The binder covers a largely helical surface of a DUF1885 domain-containing protein from Bacillaceae, where exposed hydrophobic side chains lie among charged ones and loops and strands line the edges. The binder is a 116-residue nanobody, numbered sequentially along its chain rather than by an antibody scheme. All structures and binding outcomes described here are computed, not measured.

Target sequence: MSLRSYIRLQNQTISIEEVQKMIDDYRQSVQKTGKQLDYSYEEKAFPYSIFTPENQGSGECLYLSSKDPDYHLIRIGIGEEPIPGMKGDLSPYIEISLERNSTFADKGKANELAKYMAKKKQGDLQLFNGRIMHFHK

Starting nanobody: QVQLVESGGGLVQPGGRLRLSCAASGFTDSNYHAQWYRQSPGTERELVAAILDDGSFTDYGDSVKGRFTISRDNAKTTVYLEMNSLKPEDTATYYCSANYLAGRYWGRGTQVTVSS

This is the structural model for those sequences.
């Protein structure tokens, strides 16, 4: 995996079903905005289908894939990490990962989605280059 | 009404420098991904450089890596292309492109001519 971003949720819980709902909500939001602007472009506002691997071991994830040749694959998973100085406590995060063959368009949509979810959960977003965006207060 | 307006093109000698600007207007925020393309007569339009809305990822065409730098100033809603060590083969019309919401937008282009 060549690029990753993380949404750290502080003290919030997260499930893969909540992640899927946020993705569906984003899709509807972008499609609604596209209709209001009356664009006639062939390019779809959210060109991915969502699927869940059936035989994955530990770790829950979703895949976004597309039949449009300008888009390949985005992986979105959840995980937990130790909180520094708080032994035994874990902080959940959402991970967005792109393979080395991902397109610039994949990276753009992944970044848009990451910001949407981070804003919705008022979390901390670690961007592809390591910079942190804060979506609280 | 979304508009992209390129500027900074011109005539320059080989080895010279130019900075192109792409000023965006009509967007309600700076959440657009941007690219520079170029095209010479009789050729296909080719990607020169690309940058995400927050600058967290950039990419370049092989022929310009190490010589060109894409950047952006979101307070001014402007994307830049710093062009160094210019060669005659860099002669082209340079176009700014943006992906914003569901749409893709193009500027009208600016001419860059590299000639002795």
């Amino acid at each position: 995996m060549s690029l990753r971003s993380y949404i750290r949720l502080q003290n919030q819980t997260i499930s893969i079903e909540e992640v899927q709902k946020m993705i569906d909500d984003y899709r509807q939001s972008v499609q609604k905005t596209g209709k209001q602007l009356d664009y006639s472009y062939e390019e779809k506002a959210f060109p991915y289908s969502i699927f869940t691997p059936e035989n994955q071991g530990s770790g829950e994830c979703l895949y976004l894939s597309s039949k449009d040749p300008d888009y390949h694959l985005i992986r979105i998973g959840i995980g937990e990490e130790p909180i520094p100085g708080m032994k035994g406590d874990l902080s959940p995060y959402i991970e967005i990962s792109l393979e080395r063959n991902s397109t610039f368009a994949d990276k753009g949509k992944a970044n848009e989605l990451a910001k949407y979810m981070a804003k919705k959960k008022q979390g901390d977003l670690q961007l592809f280059n390591g910079r942190i965006m804060h979506f609280h207060k | 009404q979304v508009q992209l307006v390129e500027s900074g093109g011109g005539l320059v000698q080989p080895g010279g420098r130019l900075r192109l600007s792409c000023a965006a207007s009509g967007f309600t925020d700076s959440n657009y991904h941007a690219q520079w393309y170029r095209q010479s007569p009789g050729t296909e339009r080719e990607l020169v450089a690309a940058i995400l809305d927050d600058g967290s990822f950039t990419d370049y065409g092989d022929s310009v890596k190490g010589r060109f730098t894409i950047s952006r100033d979101n307070a001014k809603t402007t994307v830049y292309l710093e062009m160094n060590s210019l060669k005659p083969e860099d002669t082209a019309t340079y176009y700014c492109s943006a992906n914003y919401l569901a749409g893709r937008y193009w500027g009208r282009g600016t001419q860059v001519t590299v000639s002795s």

In the starting complex, the binder's His33, Gln35, Ala50, Leu52 and Phe57 surround target Phe104. His33 also hydrogen-bonds to target Gly108 and Glu112, while binder Asp53 and Asp54 engage target Asn111 and Lys115. CDR3 reaches toward target Thr33, Tyr39 and Ala45. Each variant is compared with its parent sequence, the best design up to that point.

## Variant 1: F57Y

For F57Y, the prediction is better binding. This CDR2 ring rests against target Leu3, Phe104 and Lys107, and tyrosine keeps the same partners. Its hydroxyl may suit a partly exposed position beside a lysine, but no new contact explains the gain. F57Y enters the parent sequence.

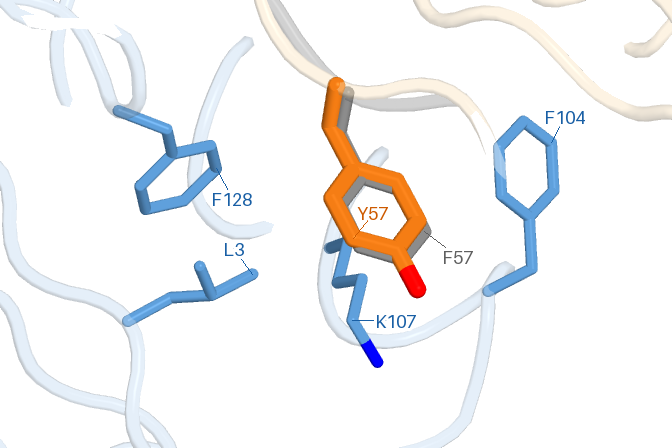
F57Y beside target Leu3, Phe104, Lys107 and Phe128, with the old side chain gray, the new one orange and target residues blue. Throughout, dashed lines are the polar contacts of just the one model drawn; a bond that most other predictions lack is treated as absent in the text.

## Variant 2: A50W

With A50W, modelled binding drops sharply. The methyl group of Ala50, in CDR2, sits directly against target Phe104, and with tryptophan there the binder has no reliable predicted placement. The indole probably takes up room that Phe104 needs, so Ala50 stays.

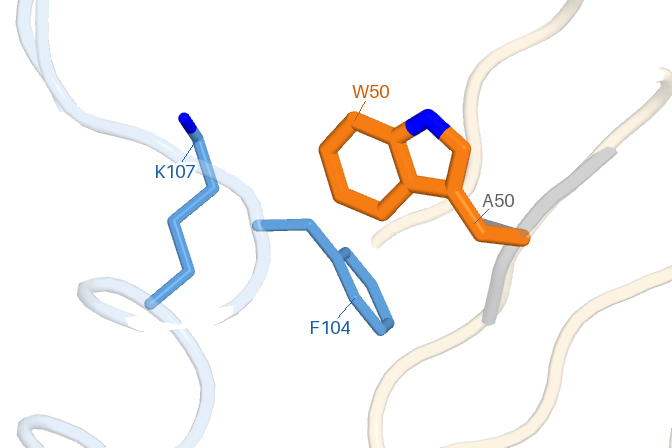
A50W laid onto the parent's pose, with target Phe104 and Lys107.

## Variant 3: A102G and G103F

The A102G, G103F variant performs better than the parent sequence in the prediction. In CDR3, Ala102 lies against target Ala45, whereas glycine only brushes target Lys44, Tyr71 and Lys109. Next door, Gly103 has no lasting contact, but phenylalanine reaches target Gly34, Leu37 and Tyr39. Covering this nonpolar patch could help, as could moving the flexible glycine one place along the loop. Their effects cannot be separated, and both are carried forward.

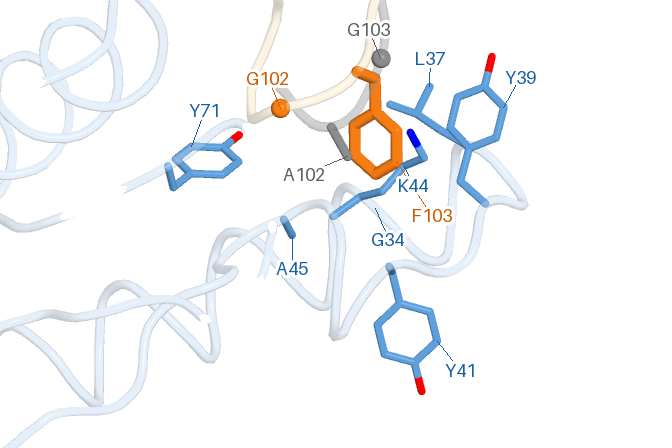
A102G and G103F with target Gly34, Leu37, Tyr39, Tyr41, Lys44, Ala45 and Tyr71.

## Variant 4: T28A

If T28A is introduced, the binder is expected to be an essentially unchanged partner. Neither threonine nor alanine at this CDR1 position makes steady contact with the target, which fits the outcome. The parent sequence keeps Thr28.

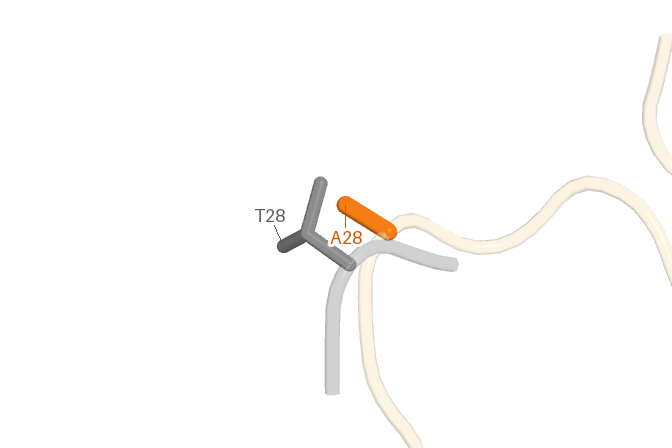
T28A, with no target residue near enough to draw.

## Variant 5: A50W and L52T

For A50W with L52T, the prediction is far worse binding. In the parent, Ala50 meets target Phe104, and Leu52 nestles among target Phe104, Lys107, Asn111 and Phe128. The variant yields no dependable complex, so shortening residue 52 does not rescue the tryptophan. Because A50W is so damaging alone, the effect of L52T remains unknown. Neither is kept.

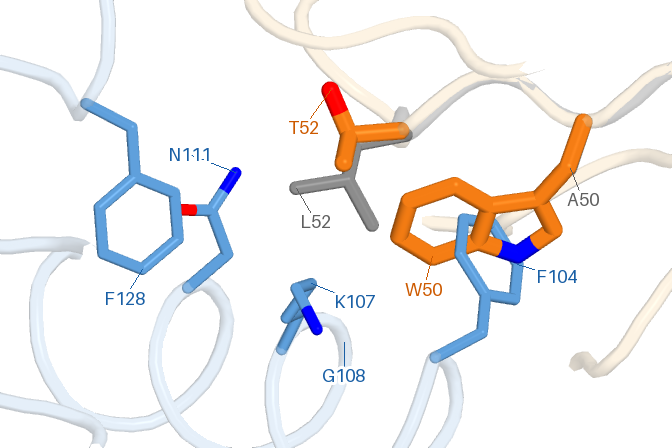
A50W and L52T laid onto the parent's pose, with target Phe104, Lys107, Gly108, Asn111 and Phe128.

## Variant 6: A34S

With A34S, modelled binding holds steady. Alanine and serine at this CDR1 position both only graze target Phe104, so the added hydroxyl seems to have little bearing on the interface. Ala34 remains.

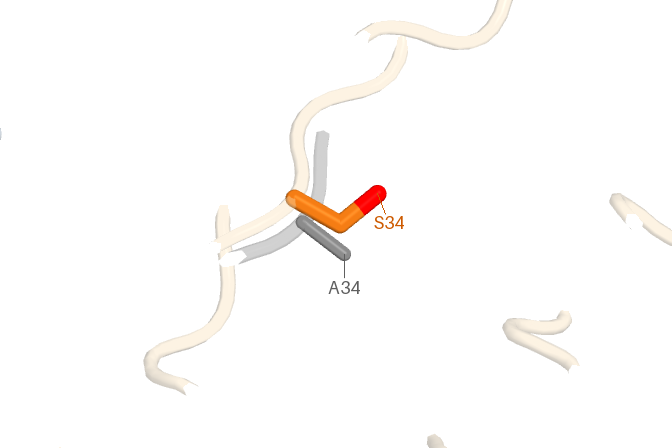
A34S, with no target residue within drawing range.

## Variant 7: A50R and G55F

The A50R, G55F variant performs far worse than the parent sequence in the prediction. Arginine replaces the methyl against target Phe104, and phenylalanine replaces a CDR2 glycine that skims target Asn129 and Arg131. No convincing binding arrangement emerges. Crowding at position 50 would fit the tryptophan result, but the loop may also need glycine's backbone freedom at 55. Both are discarded.

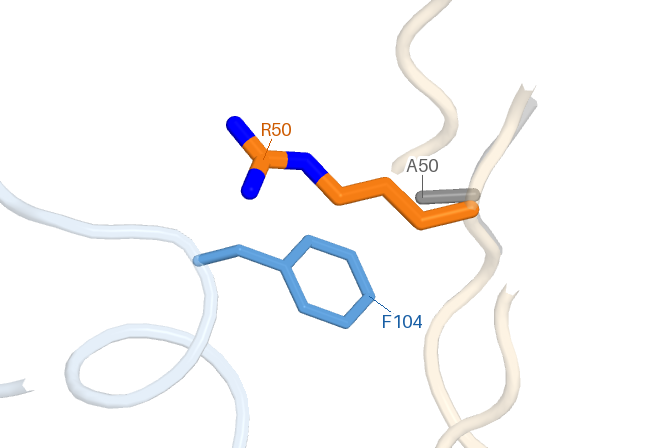
A50R beside target Phe104.

## Variant 8: F103L

If F103L is introduced, the binder is expected to hold the target about as tightly as before. Leucine keeps the contact with target Leu37 and trades Gly34 and Tyr39 for Asp38 and Tyr41. The backbone of binder Gly102 gains a hydrogen bond to target Tyr41, while binder Asp54 loses touch with target Leu127. The patch appears to accept either an aromatic or an aliphatic group. Phe103 stays in the parent sequence.

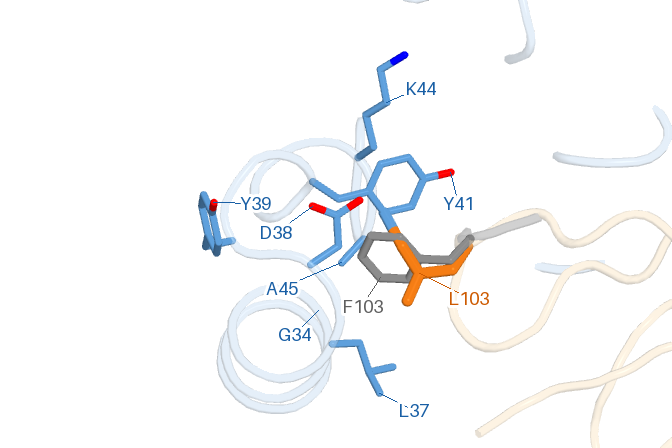
F103L with target Gly34, Leu37, Asp38, Tyr39, Tyr41, Lys44 and Ala45.

## Variant 9: D53E, D54E, L101Y and F103I

For D53E, D54E, L101Y and F103I together, the prediction is far worse binding. In the parent, both CDR2 aspartates hydrogen-bond to target Asn111 and form salt bridges with Lys115, and Asp54 also contacts Leu127 and bonds through its backbone to Arg131. Glutamate preserves the charge but extends the reach, which could spoil this geometry. However, the CDR3 substitutions also alter residues that meet target Thr33 and Leu37, and the variant has no trustworthy pose from which to assign a cause. None is retained.

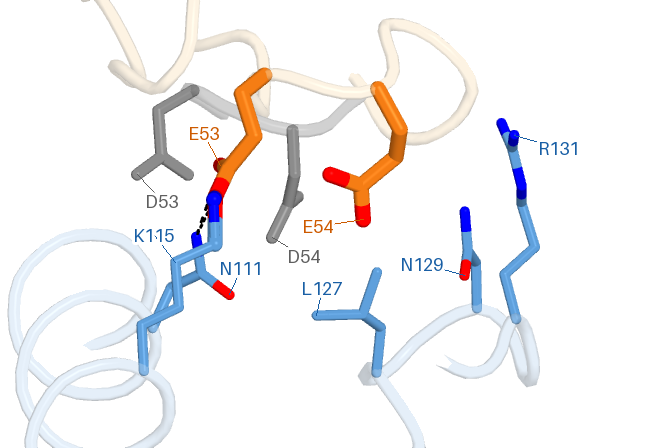
D53E and D54E with target Asn111, Lys115, Leu127, Asn129 and Arg131.

## Variant 10: T28A, T58I, N99L and F103L

With T28A, T58I, N99L and F103L, modelled binding rises. Positions 28 and 58 have no steady target contact before or after. Leu103 again meets target Leu37, Asp38 and Tyr41, and binder Asp54 again loses Leu127. In CDR3, Asn99 has no lasting partner, whereas leucine settles against target Ala105, extending the nonpolar contact beside Phe104.

Since T28A and F103L each make little difference alone, N99L is a plausible contributor, but it is not separated from T58I or from a combined effect. All four enter the parent sequence.

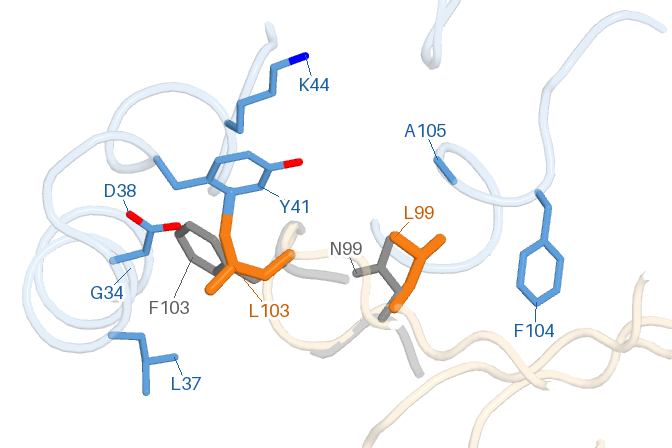
N99L and F103L with target Gly34, Leu37, Asp38, Tyr41, Lys44, Phe104 and Ala105.

## Variant 11: G102L

The G102L variant performs on par with the parent sequence in the prediction. Glycine only skirts target Lys44, Ala45, Tyr71 and Lys109, whereas leucine presses against Pro47, Tyr71, Ala105 and Lys109. Binder Leu101 also gains contact with target Val30 and a backbone hydrogen bond to Tyr41. The richer interface brings no clear benefit, perhaps because the loop pays a conformational cost. Gly102 stays.

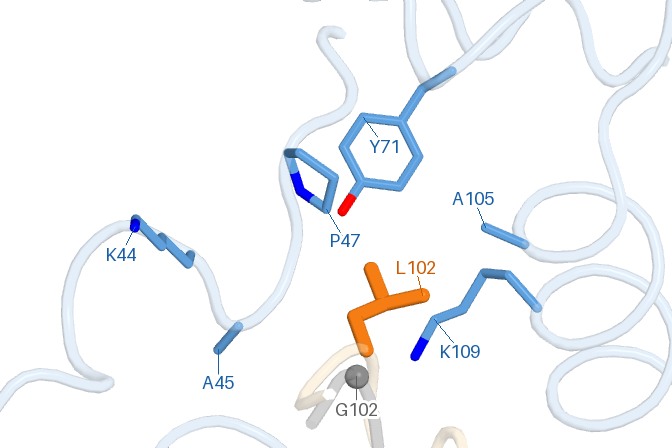
G102L with target Lys44, Ala45, Pro47, Tyr71, Ala105 and Lys109.

## Variant 12: L101M

If L101M is introduced, the binder is expected to be neither a tighter nor a looser partner. Methionine preserves this CDR3 residue's contact with target Thr33, reaches Val30 and makes a backbone hydrogen bond to Tyr41. The two similarly sized hydrophobic side chains seem interchangeable here, and Leu101 remains.

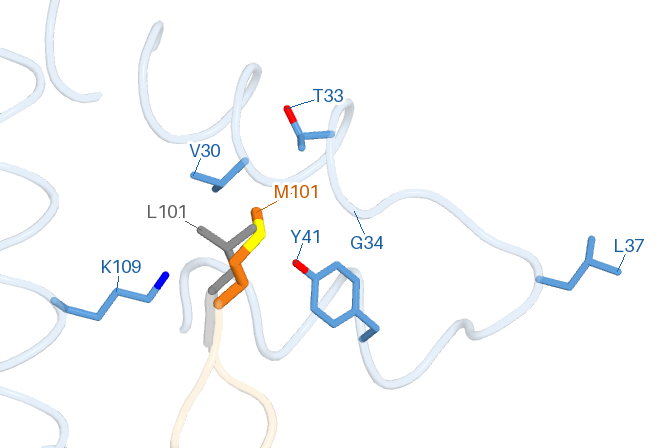
L101M with target Val30, Thr33, Gly34, Leu37, Tyr41 and Lys109.

## Variant 13: Y100D

For Y100D, the prediction is little change in binding. Tyr100, in CDR3, leans on target Leu37. Aspartate gives up that contact and brings a negative charge near target Glu112, and binder Leu103 also loses Leu37. These changes look unfavorable, so the contacts do not explain the tolerance. The parent sequence keeps Tyr100.

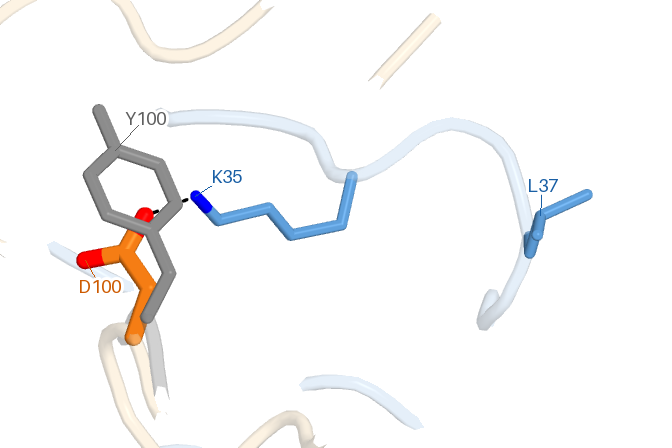
Y100D with target Lys35 and Leu37.

## Variant 14: L52F, D54Y, Y100H and L101Y

With L52F, D54Y, Y100H and L101Y, modelled binding drops steeply, and the binder finds no well-defined position. Phenylalanine may crowd the space Leu52 fills between target Phe104 and Phe128, and tyrosine cannot reproduce Asp54's salt bridge to Lys115. The CDR3 substitutions alter the residues against target Leu37 and Thr33. L101Y also appears in variant 9, so it cannot be cleared of a role. All four are dropped.

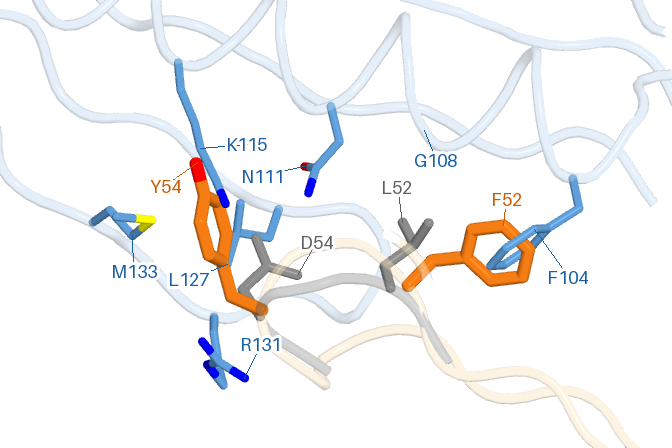
L52F and D54Y laid onto the parent's pose, with target Phe104, Gly108, Asn111, Lys115, Leu127, Arg131 and Met133.

## Variant 15: S30D, L52M, G55E and G102I

The S30D, L52M, G55E, G102I variant performs far worse than the parent sequence in the prediction. Position 30, in CDR1, stays clear of the target, and Met52 keeps leucine's partners. Glu55 still brushes target Asn129 but no longer Arg131. Ile102 meets target Ala45, Phe46, Pro47, Tyr71 and Lys109 and forms a backbone hydrogen bond to Tyr41. Binder Leu101 gains target Val30, while Leu103 loses Leu37.

These contacts do not account for so large a loss. Replacing two glycines may strain the loops, though no single substitution can be blamed. The parent sequence stands.

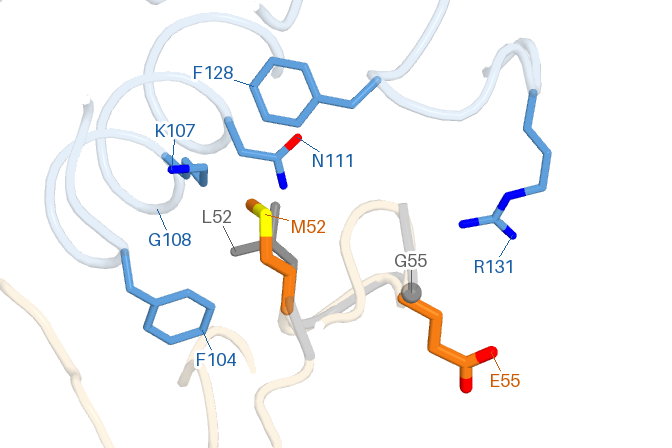
L52M and G55E with target Phe104, Lys107, Gly108, Asn111, Phe128 and Arg131.

## What the target asks of a binder

The best design is variant 10, which differs from the start by T28A, F57Y, T58I, N99L, A102G and G103L. Its interface is confidently modelled, and its predicted binding is far better than that of the starting nanobody.

Final nanobody: QVQLVESGGGLVQPGGRLRLSCAASGFADSNYHAQWYRQSPGTERELVAAILDDGSYIDYGDSVKGRFTISRDNAKTTVYLEMNSLKPEDTATYYCSALYLGLRYWGRGTQVTVSS

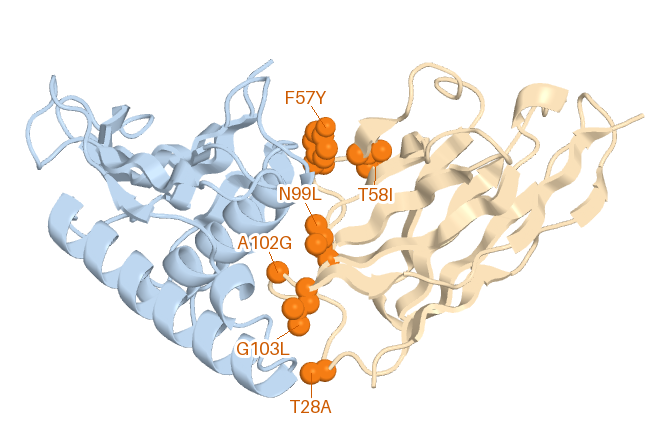
The final complex, with the target pale blue, the binder pale orange and side chains that differ from the start shown as orange spheres.

The predictions favor a close fit around target Phe104, built from binder His33 and Gln35, a small alanine at 50, leucine at 52 and an aromatic ring at 57, preferably tyrosine. Beside it, the best design keeps His33 bonded to target Gly108 and Glu112, and the short acidic side chains of Asp53 and Asp54 paired with target Asn111 and Lys115. Binder Ser56 adds a backbone hydrogen bond to target Asn129.

In CDR3, the favored designs place phenylalanine or leucine at 103 against target Leu37, and the best also has leucine at 99 against Ala105, although the gains at both positions come with other substitutions. Positions 100 to 102 tolerate the single substitutions tried, without a predicted benefit from added contacts.

The clearest thing to avoid is bulk at binder position 50. Replacing Leu52, Asp53, Asp54 or Gly55, or placing tyrosine at 101, also calls for caution: every variant that does so is predicted to bind far worse, though always with other substitutions present.